# Designing a nanobody against a Ptychodera flava nicotinamide N-methyltransferase-like protein

Target sequence: MATLYSGDAYNSVFDIKAYLHEHFHNNDKYTLEIAQCQFDMIQQTLSKNNFTGPRLLEIGGGPNLGNAIQVCTQFPEIVFSDYSESCRRSVEKWVENTPDAIDWSRSIQRVCDLEGKGTTWEDRQALLRRSIKEIIHCDLLKSNPLEPKVYEPFDAIMTSYCVETASPDKDSFKESMKNIIKLLKPGGILIMVNTLNASRYLAGQAPFFSLPVDEPFIREAVVEAGCSVVSATVWRVAEDDEDADHADMEAAVTNGDGVLFLTAIKQ

Starting nanobody, numbered sequentially along the chain: DVQLQASGGGSVQAGGSLRLSCVASQNVFSRYIAGWYRQVPGSQRERVALIYLDEIDYAGSVEGRFTISRDNAKNSIYLQMNNLKPEDSAVYYCRAVFMQPYWGQGTQVTVSS

Here is the predicted structure of the unmutated complex.
């Protein structure tokens, strides 16, 4: 089996700035389209649901504030969680506005522009900083992913690009989903984004493990965990798109062929 | 849900001009990524021009000759193609993303030497 990083390697060989640049903070056409789909799904979810409270858990956010920037308008009480101490430290530095924090101003401006409501990026930044109430460890392989902390159930859970990278096999994926959904209130919203059919991704030059999963399997796992799926849409690299302009795509940041954008309600 | 209709193709001599149009069934061009691609039979589709918010990106082979624009009141984007060359001959497709990607049906451009 090829040598792929996982687990504790996220604290040592995971290049946060390279990861953010390569997957999110660039002008590649696929990156922009995926970001648009993700923005649209979240925005539609926020605009079309009656929420019962302000509390959101983000599971496996890594160093990425992109989701929190958008969801903090509806959920100003965010618990942000990730396995990696270095990723949590990156988010902590930004919340505390230390001099070496990653600059999120362009990403915040882009979300405000896409919303089209005239909100300044400075106002959104201030809202987000006061909305992130805690930054904590999570381990999806534990029955309580947030141990040793215990929380009242959340009104919403957001997780993107996480469960497929944390789960060594499909049974583990399903068990992690059940444990995640225990943290959600009945009637609460799951917002989930997963790479489809990827066995690895790159952060800088380092290859990291991903579990190859497809849409039918993810839907099954979500339903078995006690949710009903409200919406599911797919962005996909075209099947006949062995893009000649990307003939050297073997060094591409992922070997997946799509992204699933899913929302569900806990029954 | 979104339907895109591309039109404006045809045959021209090298050095000529054409203007392509893409009309959407709903407002998808004001803030969303959209653009033009082209495909020669037996080859893969290639990017020609993209527009996203206030940014425009062109393929190097068409920069300076092609201009993408939009008219949000008409739910349309356009591709003005000047100084056409035989290697620009292809089927041209528009693409837009709203929740998921959508393609137009395509319009043929044929440039004779």
């Amino acid at each position: 089996m090829a040598t792929l990083y996982s687990g504790d390697a996220y604290n040592s060989v995971f290049d946060i700035k390279a990861y953010l640049h390569e997957h999110f903070h660039n002008n590649d056409k696929y990156t922009l389209e995926i970001a648009q789909c993700q923005f649209d799904m979240i925005q539609q979810t926020l605009s079309k649901n009656n929420f019962t409270g302000p509390r959101l858990l983000e599971i496996g956010g890594g160093p990425n504030l992109g989701n929190a920037i958008q969801v903090c308008t509806q959920f100003p009480e965010i618990v942000f969680s990730d396995y990696s101490e270095s990723c949590r430290r990156s988010v902590e530095k930004w919340v505390e506005n230390t001099p070496d924090a990653i600059d999120w101003s362009r990403s915040i401006q882009r979300v405000c522009d896409l919303e089209g409501k005239g909100t300044t990026w400075e106002d959104r930044q201030a809202l987000l900083r006061r909305s992130i109430k805690e930054i904590i460890h999570c381990d999806l392989l534990k029955s309580n992913p947030l141990e040793p902390k215990v929380y009242e159930p959340f009104d919403a859970i957001m997780t993107s690009y996480c469960v497929e990278t944390a789960s060594p096999d499909k049974d583990s994926f399903k068990e992690s989903m059940k444990n995640i959904i225990k943290l959600l209130k009945p009637g609460g919203i799951l917002i989930m984004v997963n790479t489809l059919n990827a066995s690895r991704y790159l952060a800088g030059q380092a290859p990291f493990f991903s579990l190859p999963v497809d849409e039918p399997f993810i839907r099954e796992a979500v339903v078995e965990a006690g949710c009903s799926v409200v919406s599911a849409t797919v962005w996909r690299v075209a099947e006949d798109d062995e893009d000649a302009d990307h003939a050297d795509m073997e060094a591409a940041v992922t070997n997946g062929d799509g992204v699933l954008f899913l929302t569900a309600i806990k029954q | 849900d979104v339907q895109l209709q591309a039109s404006g193709g045809g045959s021209v001599q090298a050095g000529g001009s054409l203007r392509l149009s893409c009309v959407a069934s709903q407002n998808v061009f004001s803030r969303y990524i959209a653009g033009w691609y082209r495909q020669v039979p037996g080859s893969q589709r290639e990017r020609v021009a993209l527009i996203y918010l206030d940014e425009i990106d062109y393929a190097g082979s068409v920069e300076g000759r092609f201009t993408i624009s939009r008219d949000n009141a008409k739910n349309s984007i356009y591709l003005q193609m000047n100084n056409l060359k035989p290697e620009d001959s292809a089927v041209y497709y528009c693409r837009a993303v709203f929740m998921q990607p959508y393609w137009g049906q395509g319009t043929q451009v044929t440039v004779s030497s």

All structures and binding outcomes here are predicted, not measured.

## Round 1: F98L

Q: Does F98L make the binder less sticky toward the target?

A: Yes, it is predicted to be far less sticky. Phe98, in CDR3, rests against target Asp40. With leucine there is no reliable pose, so the contacts cannot explain the loss.

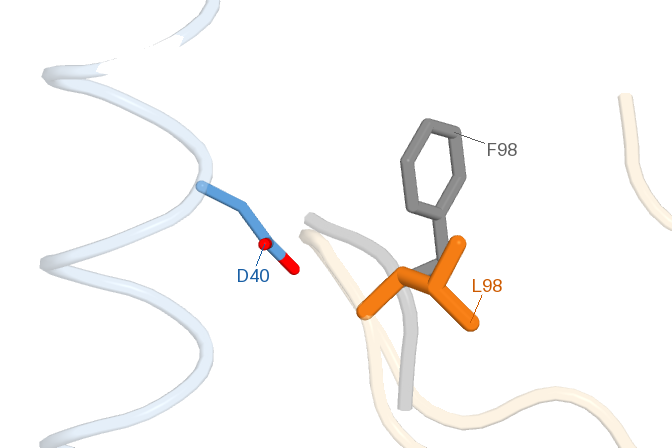
F98L near target Asp40, with the old side chain gray, the new one orange and target residues blue. Here and below, any dashes link polar atoms that lie close in one sampled model; the text counts only contacts that most of the models share.

## Round 2: Y52H

Q: What's the binding outcome of Y52H?

A: A large predicted reduction. Tyr52, in CDR2, lies against target Leu32 and Arg110. Histidine is smaller and more polar, and may suit that leucine poorly, but the variant has no dependable pose to check.

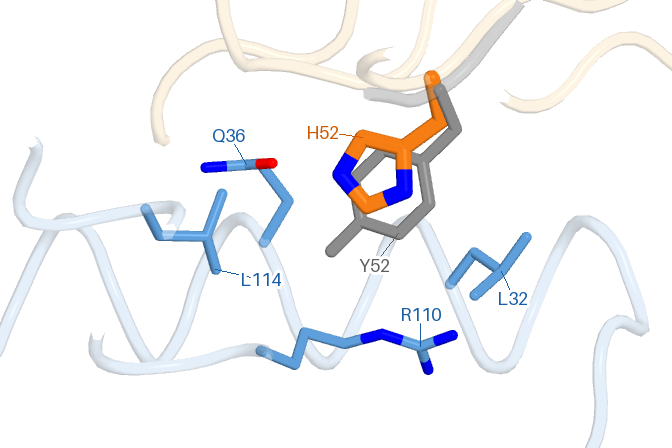
Y52H laid onto the earlier pose, with target Leu32, Gln36, Arg110 and Leu114.

## Round 3: Y32L

Q: Does Y32L gain or lose affinity compared with the template, the best design so far?

A: It gains a great deal of predicted affinity and becomes the template. In CDR1, Tyr32 touches only target Gln36. Leucine reaches target Ala35, Gln36, Arg110 and Leu114, and its backbone hydrogen-bonds to Gln36. Binder Arg31 leaves target Leu114 to lie along Gln36 and form a salt bridge with Asp40. The compact, nonpolar leucine probably nestles between the target's helices better than a ring.

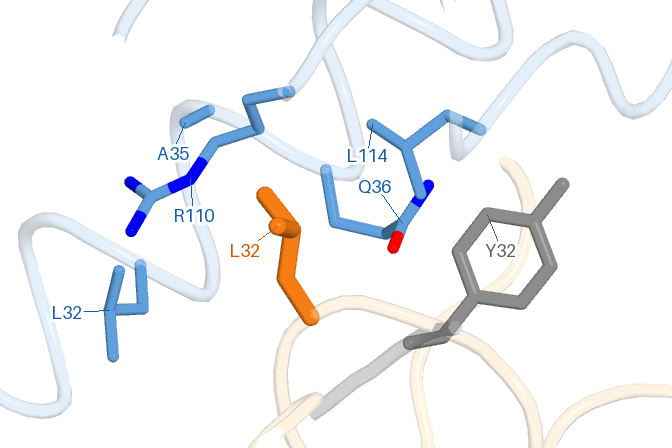
Y32L, with the old binder laid onto the new pose, beside target Ala35, Gln36, Arg110 and Leu114.

## Round 4: L32F

Q: Is the binder less sticky with L32F?

A: Yes, far less in the prediction. Phenylalanine keeps only the packing against target Gln36, losing Ala35, Arg110, Leu114 and the backbone hydrogen bond. It behaves much like tyrosine, suggesting that the obstacle is the ring itself rather than the hydroxyl.

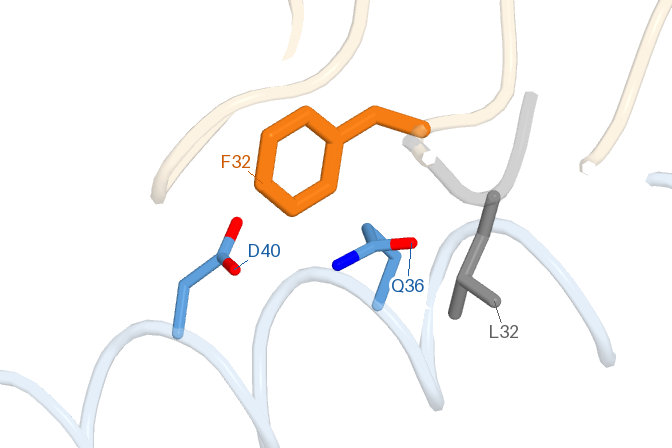
L32F, with the old binder laid onto the new pose, beside target Gln36 and Asp40.

## Round 5: I33F

Q: What does I33F do to binding?

A: It brings a large computed reduction. Ile33, in CDR1, sits against target Lys29, Leu32 and Glu33, while phenylalanine meets only Glu33. The binder's own Leu32 also slips off target Ala35. The ring may be too bulky to lie snugly along this helix.

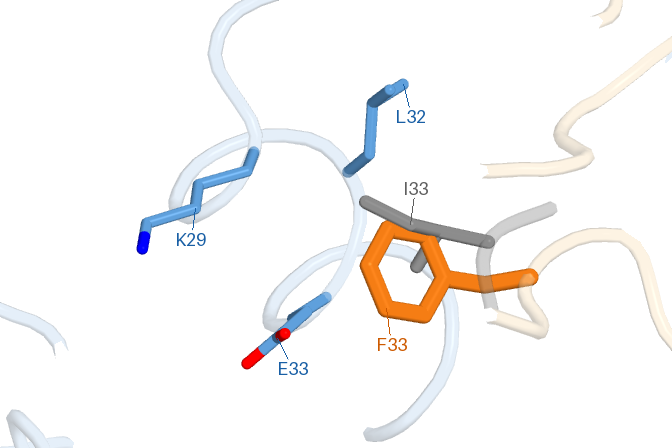
I33F beside target Lys29, Leu32 and Glu33.

## Round 6: F98Y

Q: Does F98Y gain or lose affinity?

A: Neither; predicted affinity is about the same, and the template keeps phenylalanine. Both rings rest against target Asp40, and the hydroxyl adds no contact. Given the result with leucine, the aromatic ring may be what counts.

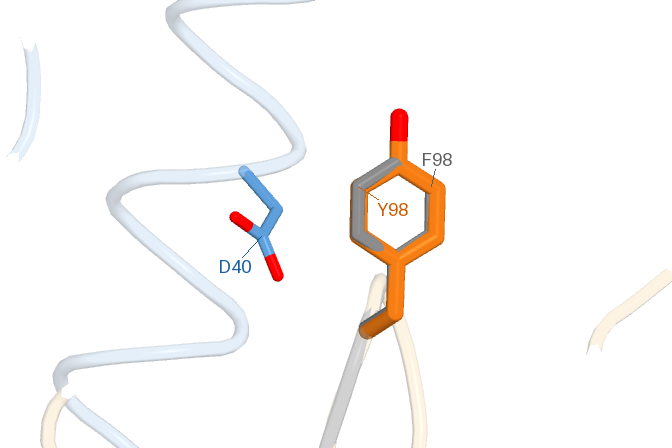
F98Y beside target Asp40.

## Round 7: Y52L

Q: Does Y52L leave the binder less sticky?

A: No, it is predicted to be stickier, and this becomes the template. By now Tyr52 touches target Asn27 and Leu32 and hydrogen-bonds to the Asn27 backbone. Leucine keeps only the Leu32 contact, while framework Gln39 gains a hydrogen bond to target Asp240. A clean nonpolar pairing of two leucines may outweigh the bond given up.

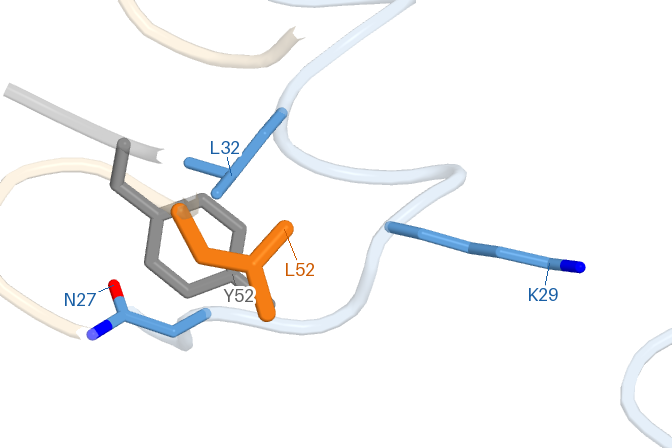
Y52L beside target Asn27, Lys29 and Leu32.

## Round 8: R95K

Q: What's the binding outcome of R95K?

A: A predicted reduction. Arg95, in CDR3, forms a salt bridge with target Glu33, and so does lysine, so the contacts leave the drop unexplained. Arginine's longer reach and broad guanidinium group may hold the carboxylate better.

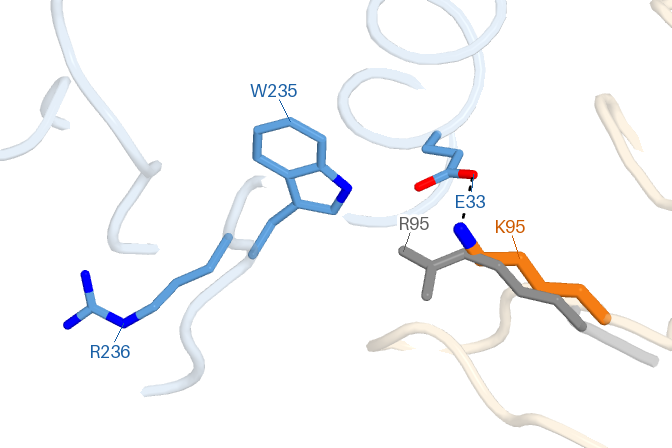
R95K beside target Glu33, Trp235 and Arg236.

## Round 9: R95H

Q: Does R95H gain or lose affinity against the template?

A: It loses predicted affinity. The salt bridge to target Glu33 becomes a hydrogen bond, and binder Met99 lets go of target Gln44. Short and mostly uncharged, histidine is probably another poor substitute for arginine's reach.

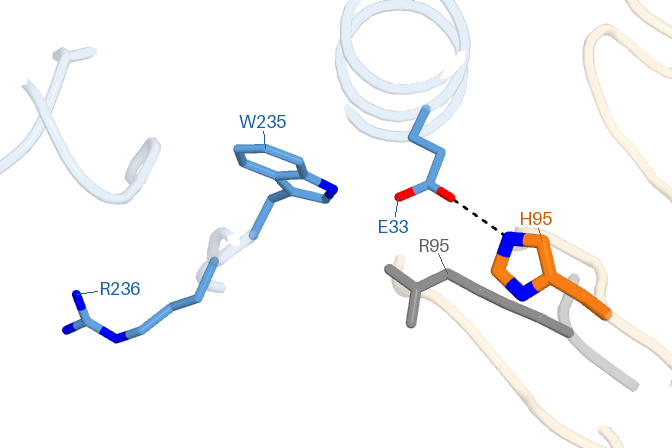
R95H beside target Glu33, Trp235 and Arg236.

## Round 10: R31L

Q: With R31L, does the binder become less sticky?

A: Yes, it is modelled as less sticky. Leucine at this CDR1 position still lies against target Gln36 but cannot replace Arg31's salt bridge with Asp40, the likely cost. Binder Gln39 also loses its hydrogen bond to target Asp240.

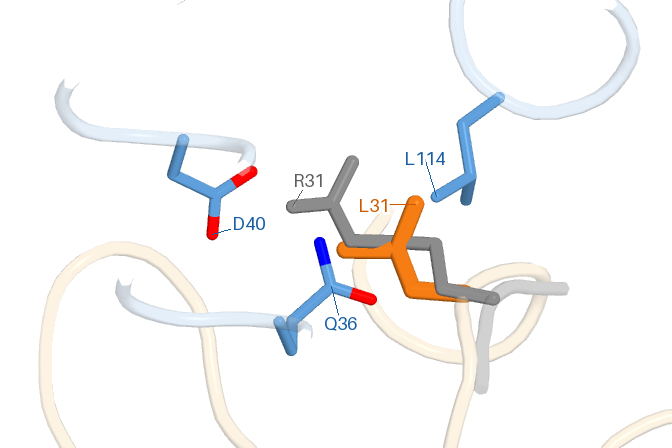
R31L beside target Gln36, Asp40 and Leu114.

## Round 11: R31F

Q: How does binding fare with R31F?

A: A reduction is predicted. Phenylalanine gives up both target Gln36 and Asp40 and finds no lasting partner, and binder Leu32 comes away from target Ala35 and Gln36. CDR3 picks up contacts with target Gln44 and Thr233, which apparently do not make up for the loosened CDR1.

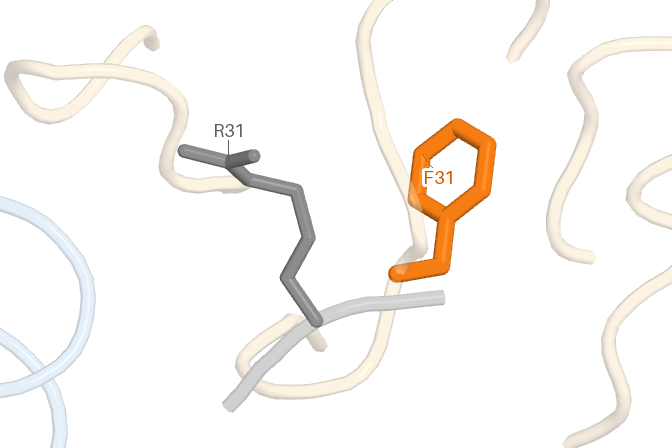
R31F, with the old binder laid onto the new pose and no target residue near enough to draw.

## Round 12: F98I

Q: Does F98I gain or lose affinity?

A: It loses a great deal of predicted affinity. In this template Phe98 only grazes target Asp40, as does isoleucine, so direct contact explains little. Framework hydrogen bonds to target Asp240 and Glu242 disappear. Since tyrosine is tolerated and both aliphatic residues fare badly, a ring may help shape CDR3.

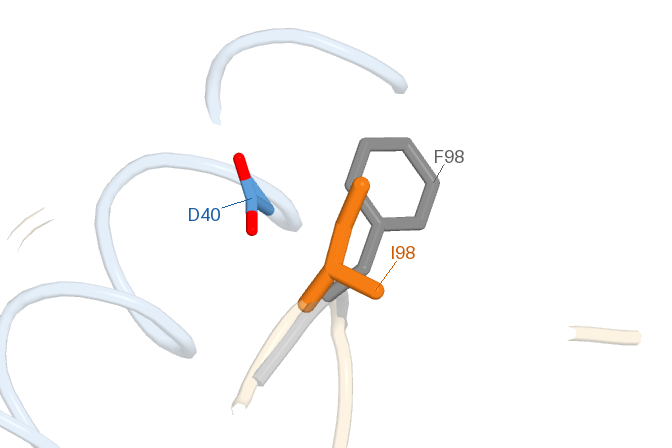
F98I beside target Asp40.

## Round 13: L52H

Q: Does L52H make the binder less sticky?

A: Yes, far less by prediction. Histidine still touches target Leu32, but binder Leu53 loses target Arg110, and a new hydrogen bond from the binder's Met99 backbone to target Thr233 brings no rescue. Histidine now trails both tyrosine and leucine, which suggests it is too polar for this spot.

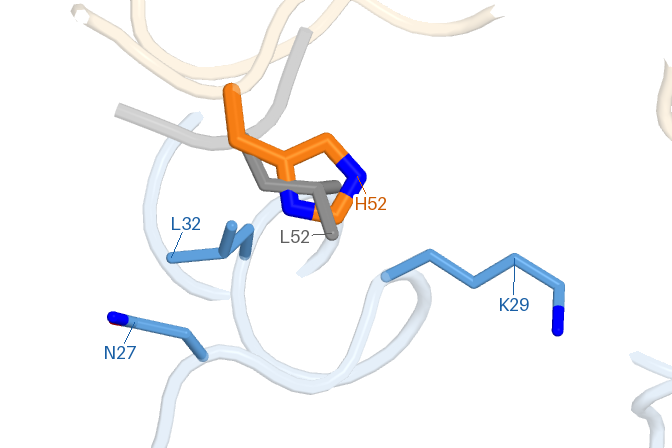
L52H beside target Asn27, Lys29 and Leu32.

## Round 14: R31P

Q: What's the binding outcome of R31P?

A: A large predicted reduction. Proline forfeits the salt bridge with target Asp40 and merely brushes Gln36. Hydrogen bonds from binder Leu32 to target Gln36 and from binder Glu55 to target Asn27 also go. Besides removing the charge, proline's rigid backbone may distort CDR1.

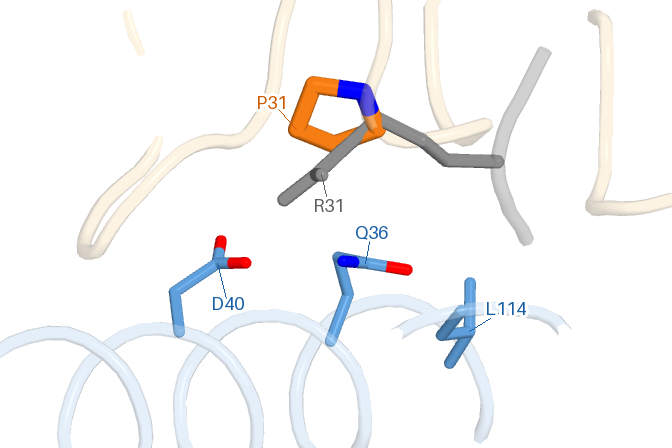
R31P beside target Gln36, Asp40 and Leu114.

## Round 15: P101E

Q: Does P101E gain or lose affinity?

A: Predicted affinity falls sharply. Pro101, in CDR3, rests on target Trp235, whereas glutamate makes no stable contact. CDR2 gains contacts with target Asn27, but framework hydrogen bonds to target Asp240 are lost. A flexible, negative side chain probably suits a tryptophan in acidic surroundings less well than proline's nonpolar ring.

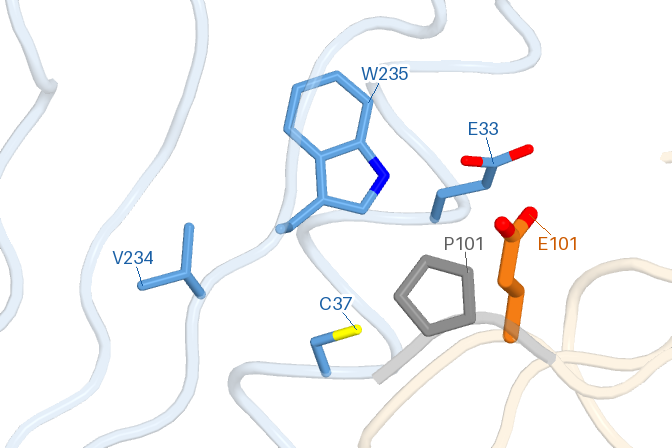
P101E beside target Glu33, Cys37, Val234 and Trp235.

## What the target wants

The best design carries Y32L and Y52L. It is predicted to bind far better than the starting nanobody, with a confidently modelled interface.

Final sequence: DVQLQASGGGSVQAGGSLRLSCVASQNVFSRLIAGWYRQVPGSQRERVALILLDEIDYAGSVEGRFTISRDNAKNSIYLQMNNLKPEDSAVYYCRAVFMQPYWGQGTQVTVSS

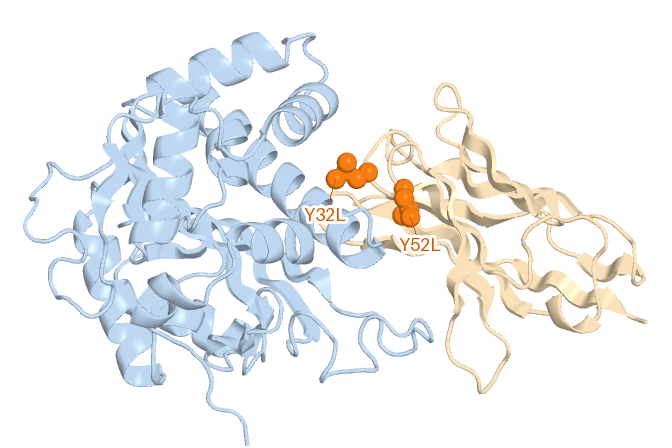
The final complex, with the target pale blue, the binder pale orange and the changed side chains as orange spheres.

The predictions favor branched, nonpolar side chains against the target's helices: binder Leu32 among target Ala35, Gln36, Arg110 and Leu114, and binder Ile33 and Leu52 against target Leu32. They also favor arginine at binder positions 31 and 95, paired with target Asp40 and Glu33. In CDR3, they prefer an aromatic residue at 98 and proline at 101, over target Trp235.

Binder Val97 and Met99 add packing along the target helix that spans Glu33 to Gln44, and the framework meets the acidic target loop from Asp240 to Glu242, though no round mutates these contacts.

The predictions argue against aromatic rings at binder position 32, phenylalanine at 33, histidine at 52, leucine or isoleucine at 98, glutamate at 101, and replacing either arginine, even with lysine at 95.